Interviewer: The target is the mannosylglycerate hydrolase MGH1-like glycoside hydrolase domain-containing protein from Actinomycetes.

Target sequence: MRLLEGPRFCGHPDLRYALVPSTSPVSRDFRPREYWRGPVWPVLTWLFCWAFERRGWSERAFLLRQEGLRQAGDGSFAEYYEPFTGEPLGSMQQSWTAAAVLDWLG

Starting minibinder: MSKKDKLKKKIEKLIKRIERLVEKIIKAAKKGGKKDAKEAMAQAINVAAFAKEAKRAAKESEDEDGLELAIVIMEAALDFAEDIEKRLQ

Predicted complex (target, then binder):
Amino acid sequence: MRLLEGPRFCGHPDLRYALVPSTSPVSRDFRPREYWRGPVWPVLTWLFCWAFERRGWSERAFLLRQEGLRQAGDGSFAEYYEPFTGEPLGSMQQSWTAAAVLDWLG
Amino acid sequence: MSKKDKLKKKIEKLIKRIERLVEKIIKAAKKGGKKDAKEAMAQAINVAAFAKEAKRAAKESEDEDGLELAIVIMEAALDFAEDIEKRLQ
């Protein structure tokens, strides 16, 4: 879990939002617009928020959830997002993304 | 054995644990009479999707960061699957 908050993931200075990319931006495997090769997935953000809460890390879970809400603020509810620009990618109005946002708002 | 090979072995162990637990959850949800069976089924499908993507990363990743992220994802997914199983009981 500490790895996720470092500069190789959530802490990377160029990220539009402090969220976990599906691959580290400093990895040679990184592809910022390709499926699980870099884009930020709201359903994955949701899983990490849940895991943080389960471990009693409520403040860290809250911060991550707030970033996830900021990312979805344009109403696109995209399947995944370009990590540097916040551009919505994949399917729009994706049911997993919508469910995650509703859970975070509730 | 290299660090990458150790990480890939750990991922394979985690994938097998998750796949077995997801199968157990789905079987239990299909027996009927379980509260929240539909929700548990949908959540188990999500867990399986996380495991599938981690498995792909293990096959394709050329550096340790991708493999380490996959492990973090798989560990969180396993914890979630265990919680799903508890809620079915």

Designer: All structures and binding effects here are computed predictions, and none has been measured.

Interviewer: The first step puts Ala54Ser and Gly66Asn into the binder. What happens?

Designer: Predicted affinity increases, and this design becomes the parent. Gly66, in the binder's third helix, has no steady contact, whereas asparagine hydrogen-bonds to the target's Ser27 and the backbone of Ser24. An amide suits that polar loop and probably helps, although the mutations come together and the binder gives up two hydrogen bonds elsewhere. Position 54, in the second helix, makes no lasting contact as alanine or serine.

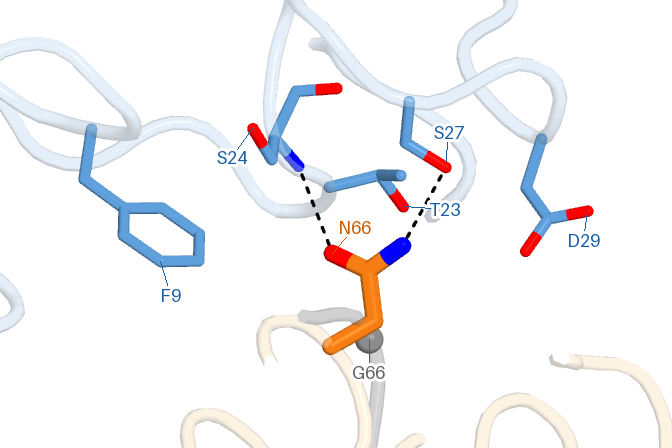
Gly66Asn near target Phe9, Thr23, Ser24, Ser27 and Asp29, with the old side chain gray, the new one orange and the target's residues blue. In every panel, a dashed line is a polar contact in that particular model; the text follows the consensus of the predictions, so the two can differ.

Interviewer: What about Glu62Leu with Asn66Leu?

Designer: The pair scores far below the parent. In the binder's loop, Glu62 only grazes the target's Asp29, and leucine there rests against its Arg28. Leucine at 66 touches the target's Thr23 but has no polar group to keep the bonds to Ser24 and Ser27. That loss is a likely cause, though the two mutations are not separated.

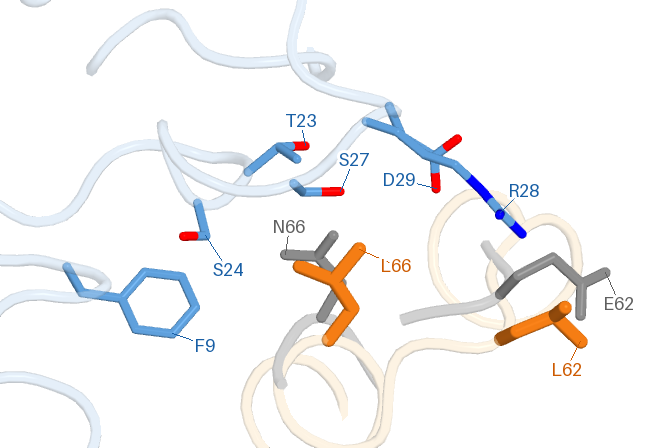
Asn66Leu and Glu62Leu with target Thr23, Ser24, Ser27, Arg28 and Asp29.

Interviewer: How do Glu53Trp and Leu69Tyr fare together?

Designer: Predicted affinity decreases. Tryptophan at 53, in the second helix, meets the same target residues as glutamate, Tyr35 and Trp36. Leu69, in the third, sits against the target's Phe9 and Ser22. Tyrosine keeps those, reaches Leu4, Val20, Pro21 and Thr23, and hydrogen-bonds to the Pro21 backbone. The added contacts do not explain the decline, though either ring might be too bulky.

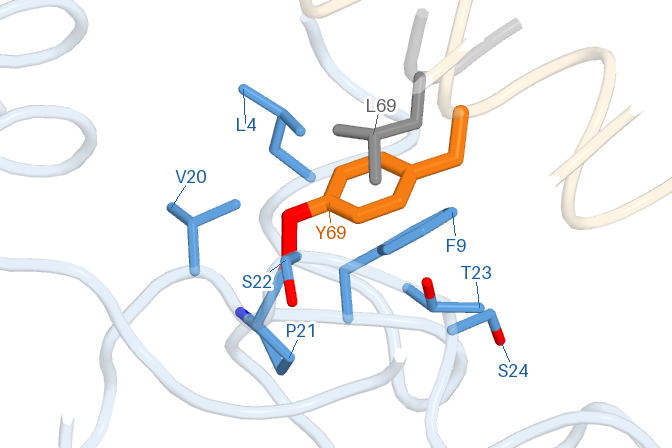
Leu69Tyr among target Leu4, Phe9, Val20, Pro21, Ser22 and Thr23.

Interviewer: And Glu68Gln with Asp79Glu, both in the third helix?

Designer: The design scores level with the parent, which stays. Glutamine at 68 settles against the target's Leu3, which glutamate only brushes. Asp79 lies against the target's Trp50 and forms a salt bridge with its Arg55. The longer glutamate also reaches target Arg54, with no net predicted benefit.

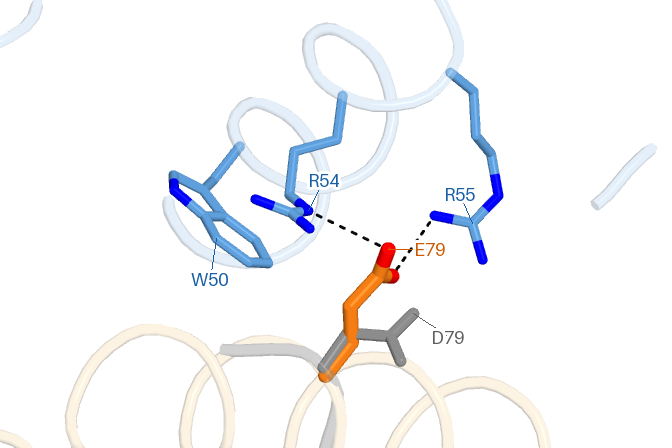
Asp79Glu beside target Trp50, Arg54 and Arg55.

Interviewer: What comes of Ser61Arg and Leu69Gln?

Designer: They score far below the parent, and the binder can no longer be placed reliably. In the parent, Ser61 ends the second helix with a hydrogen bond to the target's Asp29, and Leu69 covers its Phe9. A polar amide may be a poor partner for that ring, or arginine may not fit, but there are no dependable new contacts to judge by.

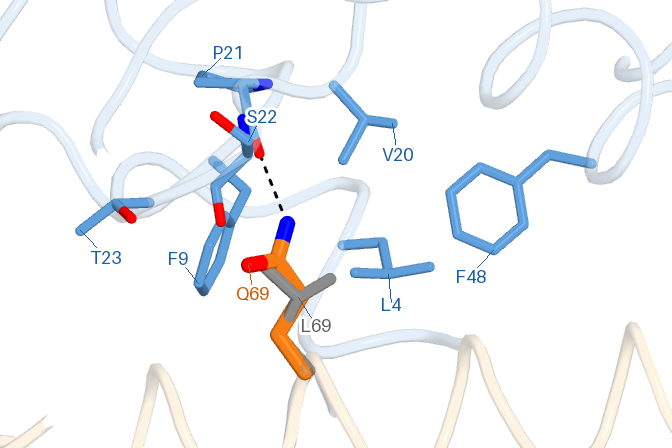
Leu69Gln with target Leu4, Phe9, Pro21, Ser22 and Phe48.

Interviewer: Suppose the binder takes Ile73Glu and Asp79Leu.

Designer: Then predicted affinity decreases. Ile73, in the third helix, lies against the target's Leu44 and Phe48, and glutamate puts a charge on that same greasy patch. Leucine at 79 touches the target's Trp50 and Arg54 but loses the salt bridge to Arg55, which binder Glu75 picks up. Shielding a charge from water is plausibly the greater cost, though either mutation could contribute.

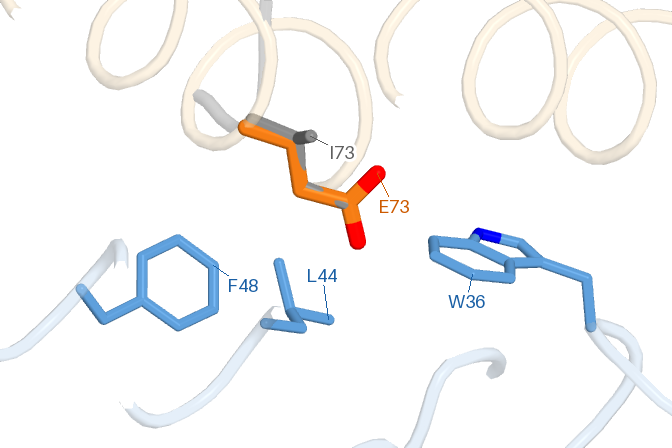
Ile73Glu with target Trp36, Leu44 and Phe48.

Interviewer: What do Arg56Leu and Asn66Phe do?

Designer: They bring a large decrease in predicted affinity. Leucine at 56, in the second helix, removes a positive charge near the target's Arg37 and makes no steady contact itself. Phenylalanine at 66 leans on the target's Thr23 and forfeits the bonds to Ser24 and Ser27. The resemblance to the Asn66Leu design suggests that those bonds matter, although each has a second mutation.

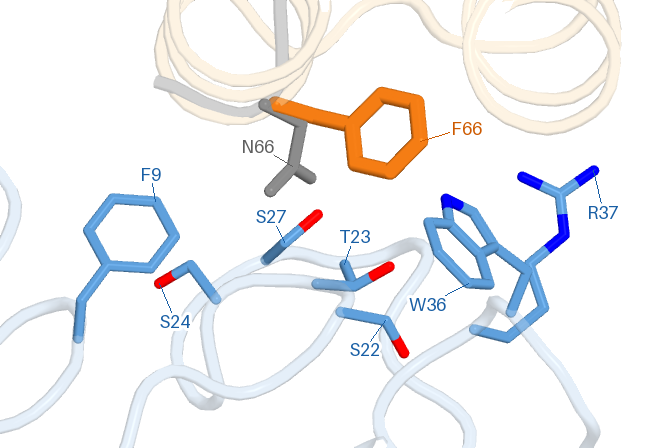
Asn66Phe near target Thr23, Ser24, Ser27, Trp36 and Arg37.

Interviewer: What about Asp79Glu alone?

Designer: Predicted affinity is essentially unchanged. Glutamate again keeps the target's Trp50 and Arg55 and adds a salt bridge to its Arg54. Exposed charge pairs compete with water, which may be why the extra one earns nothing. The parent keeps aspartate.

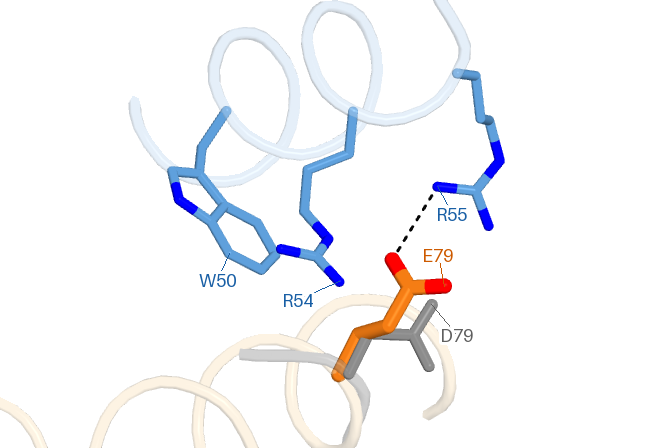
Asp79Glu with target Trp50, Arg54 and Arg55.

Interviewer: How does Ala76His compare?

Designer: It scores about even with the parent and is not kept. Ala76, in the third helix, touches the target's Leu47. Histidine extends to Phe48 and Ala51 as well, while binder Val72 loses the target's Met1. There seems to be room for a larger side chain, but this one offers no advantage.

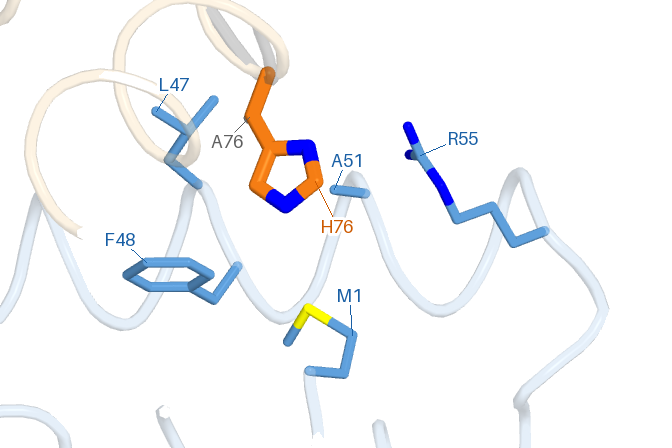
Ala76His with target Met1, Leu47, Phe48 and Ala51.

Interviewer: And Glu60Ala, in the second helix?

Designer: Predicted affinity holds steady, and the parent stays. Glu60 forms a salt bridge with the target's Arg37, whereas alanine only skims Arg37 and Asp29. The like-charge encounter between binder Arg56 and target Arg37 also disappears, so a lost attraction and a lost repulsion may cancel.

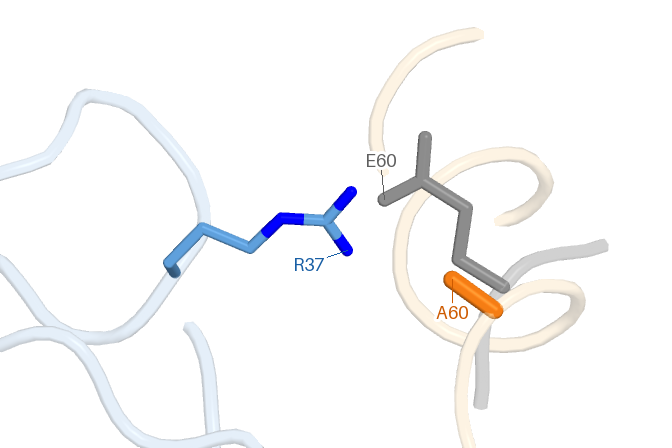
Glu60Ala beside target Arg37.

Interviewer: What is the effect of Leu69Arg?

Designer: Predicted affinity decreases sharply, and no reliable binding arrangement emerges. Leucine's contacts with the target's Phe9 and Ser22 have no trustworthy counterpart to inspect. This mutation comes alone, so position 69 itself is sensitive, presumably because a long, charged side chain suits the site much less than a compact hydrophobic one.

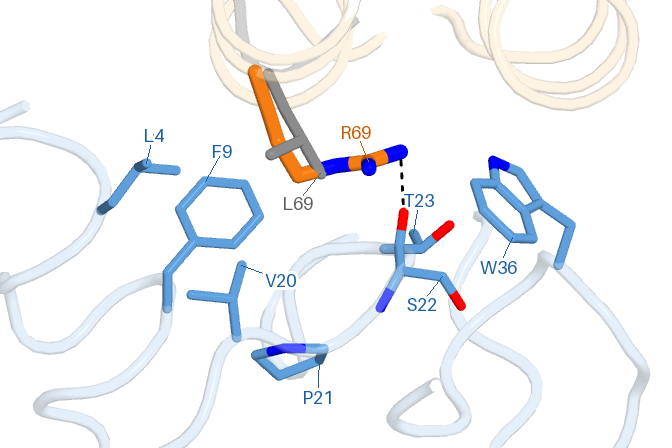
Leu69Arg with target Leu4, Phe9, Val20, Pro21, Ser22 and Thr23.

Interviewer: How about Glu60Tyr?

Designer: It scores on a par with the parent and is set aside. Tyrosine gives up the salt bridge to the target's Arg37 and hardly reaches its Asp29. Once more, binder Arg56 is no longer close to that arginine. With both small and large replacements tolerated, Glu60 looks dispensable.

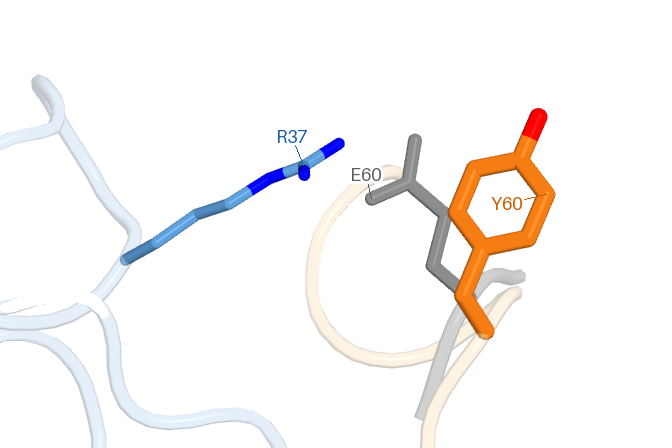
Glu60Tyr beside target Arg37.

Interviewer: What happens with Phe50Met, also in the second helix?

Designer: It scores above the parent and takes its place. Methionine touches the same target residues as phenylalanine: Trp36, Val43, Leu44 and Leu47. Around it, binder Ser54 gains a hydrogen bond to target Trp36, and binder Ala57 meets target Arg37. Binder Ser61 trades its hydrogen bond with target Asp29 for simple contact, and binder Asp65 leaves target Phe9. My inference is that the flexible side chain fits this hydrophobic patch better and lets the helix settle.

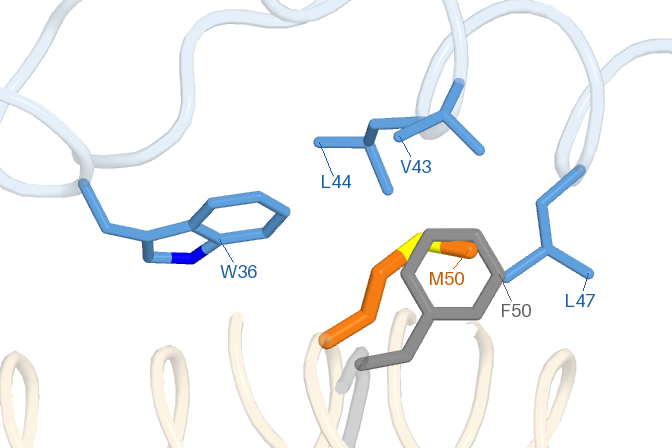
Phe50Met against target Trp36, Val43, Leu44 and Leu47.

Interviewer: On that parent, what do Val72Phe and Phe80Leu give?

Designer: No clear change in predicted affinity, so neither is carried forward. Both are in the third helix. Val72 touches the target's Met1, Leu4 and Phe48, and phenylalanine exchanges Met1 for Phe52 and Arg55. Leucine at 80 keeps the target's Trp46, Leu47 and Trp50. Both sites may accept hydrophobic side chains of different sizes, or the effects may offset each other.

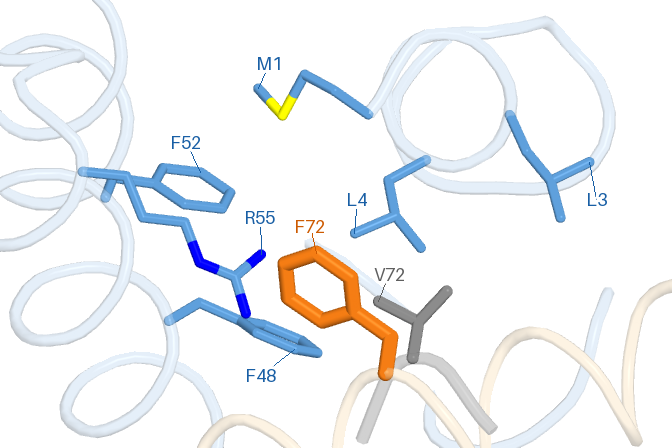
Val72Phe with target Met1, Leu4, Phe48, Phe52 and Arg55.

Interviewer: Does the charge reversal Glu53Lys make a difference?

Designer: It scores about the same, and the parent stays. Lysine lies against the target's Tyr35 and Trp36 just as glutamate does, although binder Glu68 loses its salt bridge to target Arg8. The carbon stretch of the side chain probably matters more here than the charge at its tip.

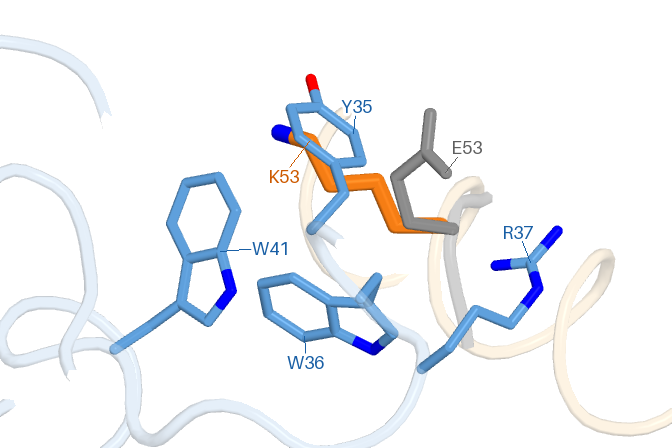
Glu53Lys with target Tyr35, Trp36, Arg37 and Trp41.

Interviewer: And Asn66Pro?

Designer: Predicted affinity decreases. In this parent, asparagine touches the target's Thr23 and bonds to Ser24 and Ser27, while proline merely rests against Ser27. The neighboring binder residues gain hydrogen bonds to the target's Arg28 and Asp29, but binder Met50 loses target Leu47. As a lone mutation, this supports the value of the amide, although proline also constrains the backbone.

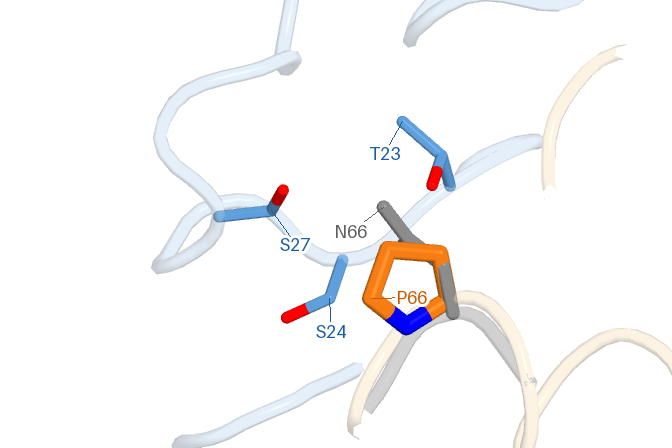
Asn66Pro beside target Thr23, Ser24 and Ser27.

Interviewer: What if Glu53Lys is combined with Ile73Trp?

Designer: That scores far below the parent. Lysine now adds a hydrogen bond to the target's Tyr35 and a contact with Trp41, and tryptophan at 73 adds Leu47 to isoleucine's Leu44 and Phe48. But binder Met50 loses target Leu44 and Leu47, and binder Ser54 loses its bond to target Trp36. Since Glu53Lys alone is neutral, the tryptophan is the likely cause, perhaps by crowding methionine off their shared patch.

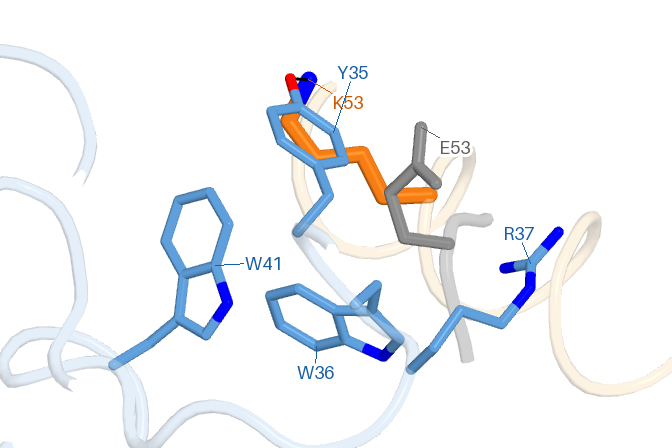
Glu53Lys near target Tyr35, Trp36, Arg37 and Trp41.

Interviewer: How do Val47Ile and Ala57Leu do in the second helix?

Designer: The pair scores below the parent. Isoleucine makes fuller contact with the target's Leu47, which valine scarcely reaches. Leucine at 57 keeps alanine's contact with the target's Arg37 and adds Thr23, but binder Asn66 and Leu69 both lose that threonine. Leucine may be displacing better-placed neighbors, though Val47Ile cannot be ruled out.

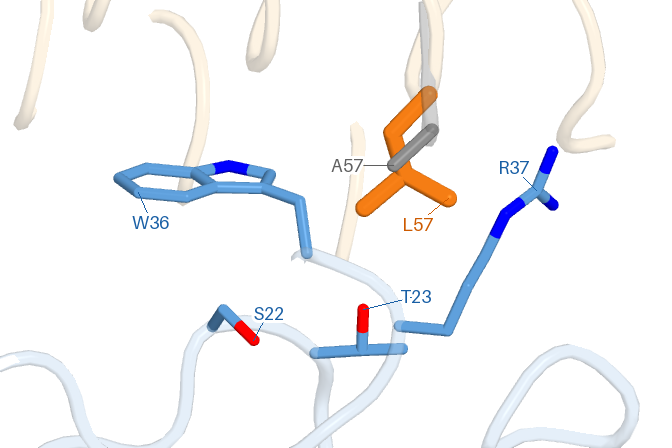
Ala57Leu with target Ser22, Thr23, Trp36 and Arg37.

Interviewer: What about Leu69Pro?

Designer: Here predicted affinity decreases. Leucine touches the target's Phe9 and Thr23, while proline keeps Phe9 and swaps Thr23 for Leu3. Binder Val72 and Ile73 also meet that phenylalanine now, but binder Asn66 loses target Thr23 and binder Met50 loses target Leu47. Proline is shorter and disrupts helical hydrogen bonding, so it may shift the third helix.

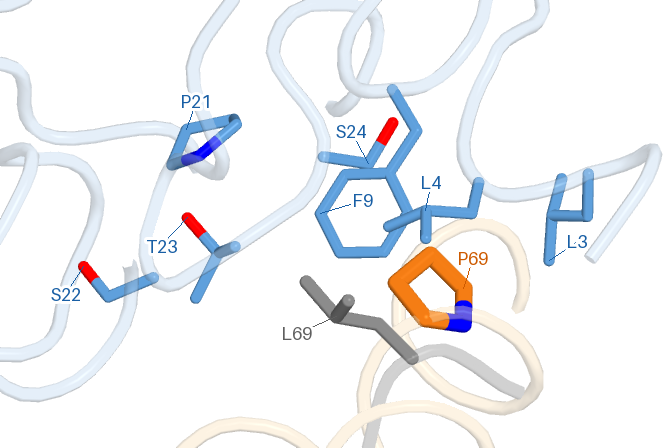
Leu69Pro with target Leu3, Leu4, Phe9, Ser22 and Thr23.

Interviewer: Which design is the best overall?

Designer: The one carrying Ala54Ser, Gly66Asn and Phe50Met. It scores far above the starting design, and its interface is predicted with confidence.

Final sequence: MSKKDKLKKKIEKLIKRIERLVEKIIKAAKKGGKKDAKEAMAQAINVAAMAKESKRAAKESEDEDNLELAIVIMEAALDFAEDIEKRLQ

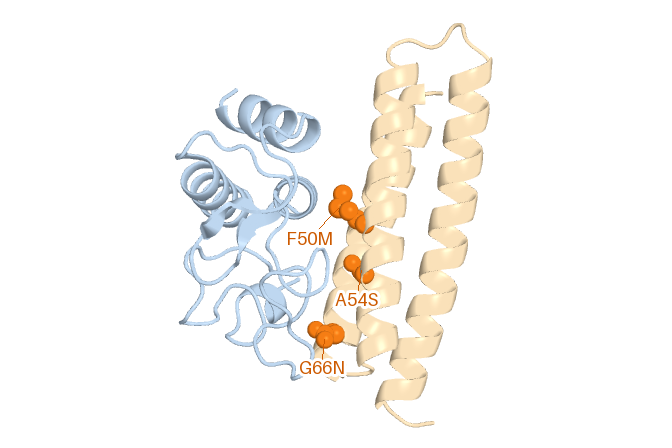
The final complex, with the target pale blue, the binder pale orange and the side chains that differ from the start as orange spheres.

Interviewer: So what does this target want from a binder?

Designer: The predictions favor a hydrophobic face of well-matched size, spread over the second and third helices. Flexible methionine at binder position 50 suits the target's Trp36, Val43, Leu44 and Leu47. Leucine at 69 suits its Phe9, and isoleucine at 73 its Leu44 and Phe48. Hydrophobic side chains at 72 and 80 extend the face toward the target's Leu4 and Trp50.

Beside that face, they favor asparagine at binder position 66, bonding to the target's Ser24 and Ser27. Serine at 54 bonds to the target's Trp36 once methionine is present, though its own contribution is never isolated. Binder positions 53, 60 and 76 tolerate some change, and either acidic residue serves at 79.

The clearest things to avoid are arginine or proline at 69 and proline at 66. Paired mutations also argue against hydrophobic residues at 66, tyrosine or glutamine at 69, charge or bulk at 73, and bulk at 57. Extra contacts and salt bridges do not by themselves raise predicted affinity, and a larger side chain that displaces its neighbors tends to accompany a decrease.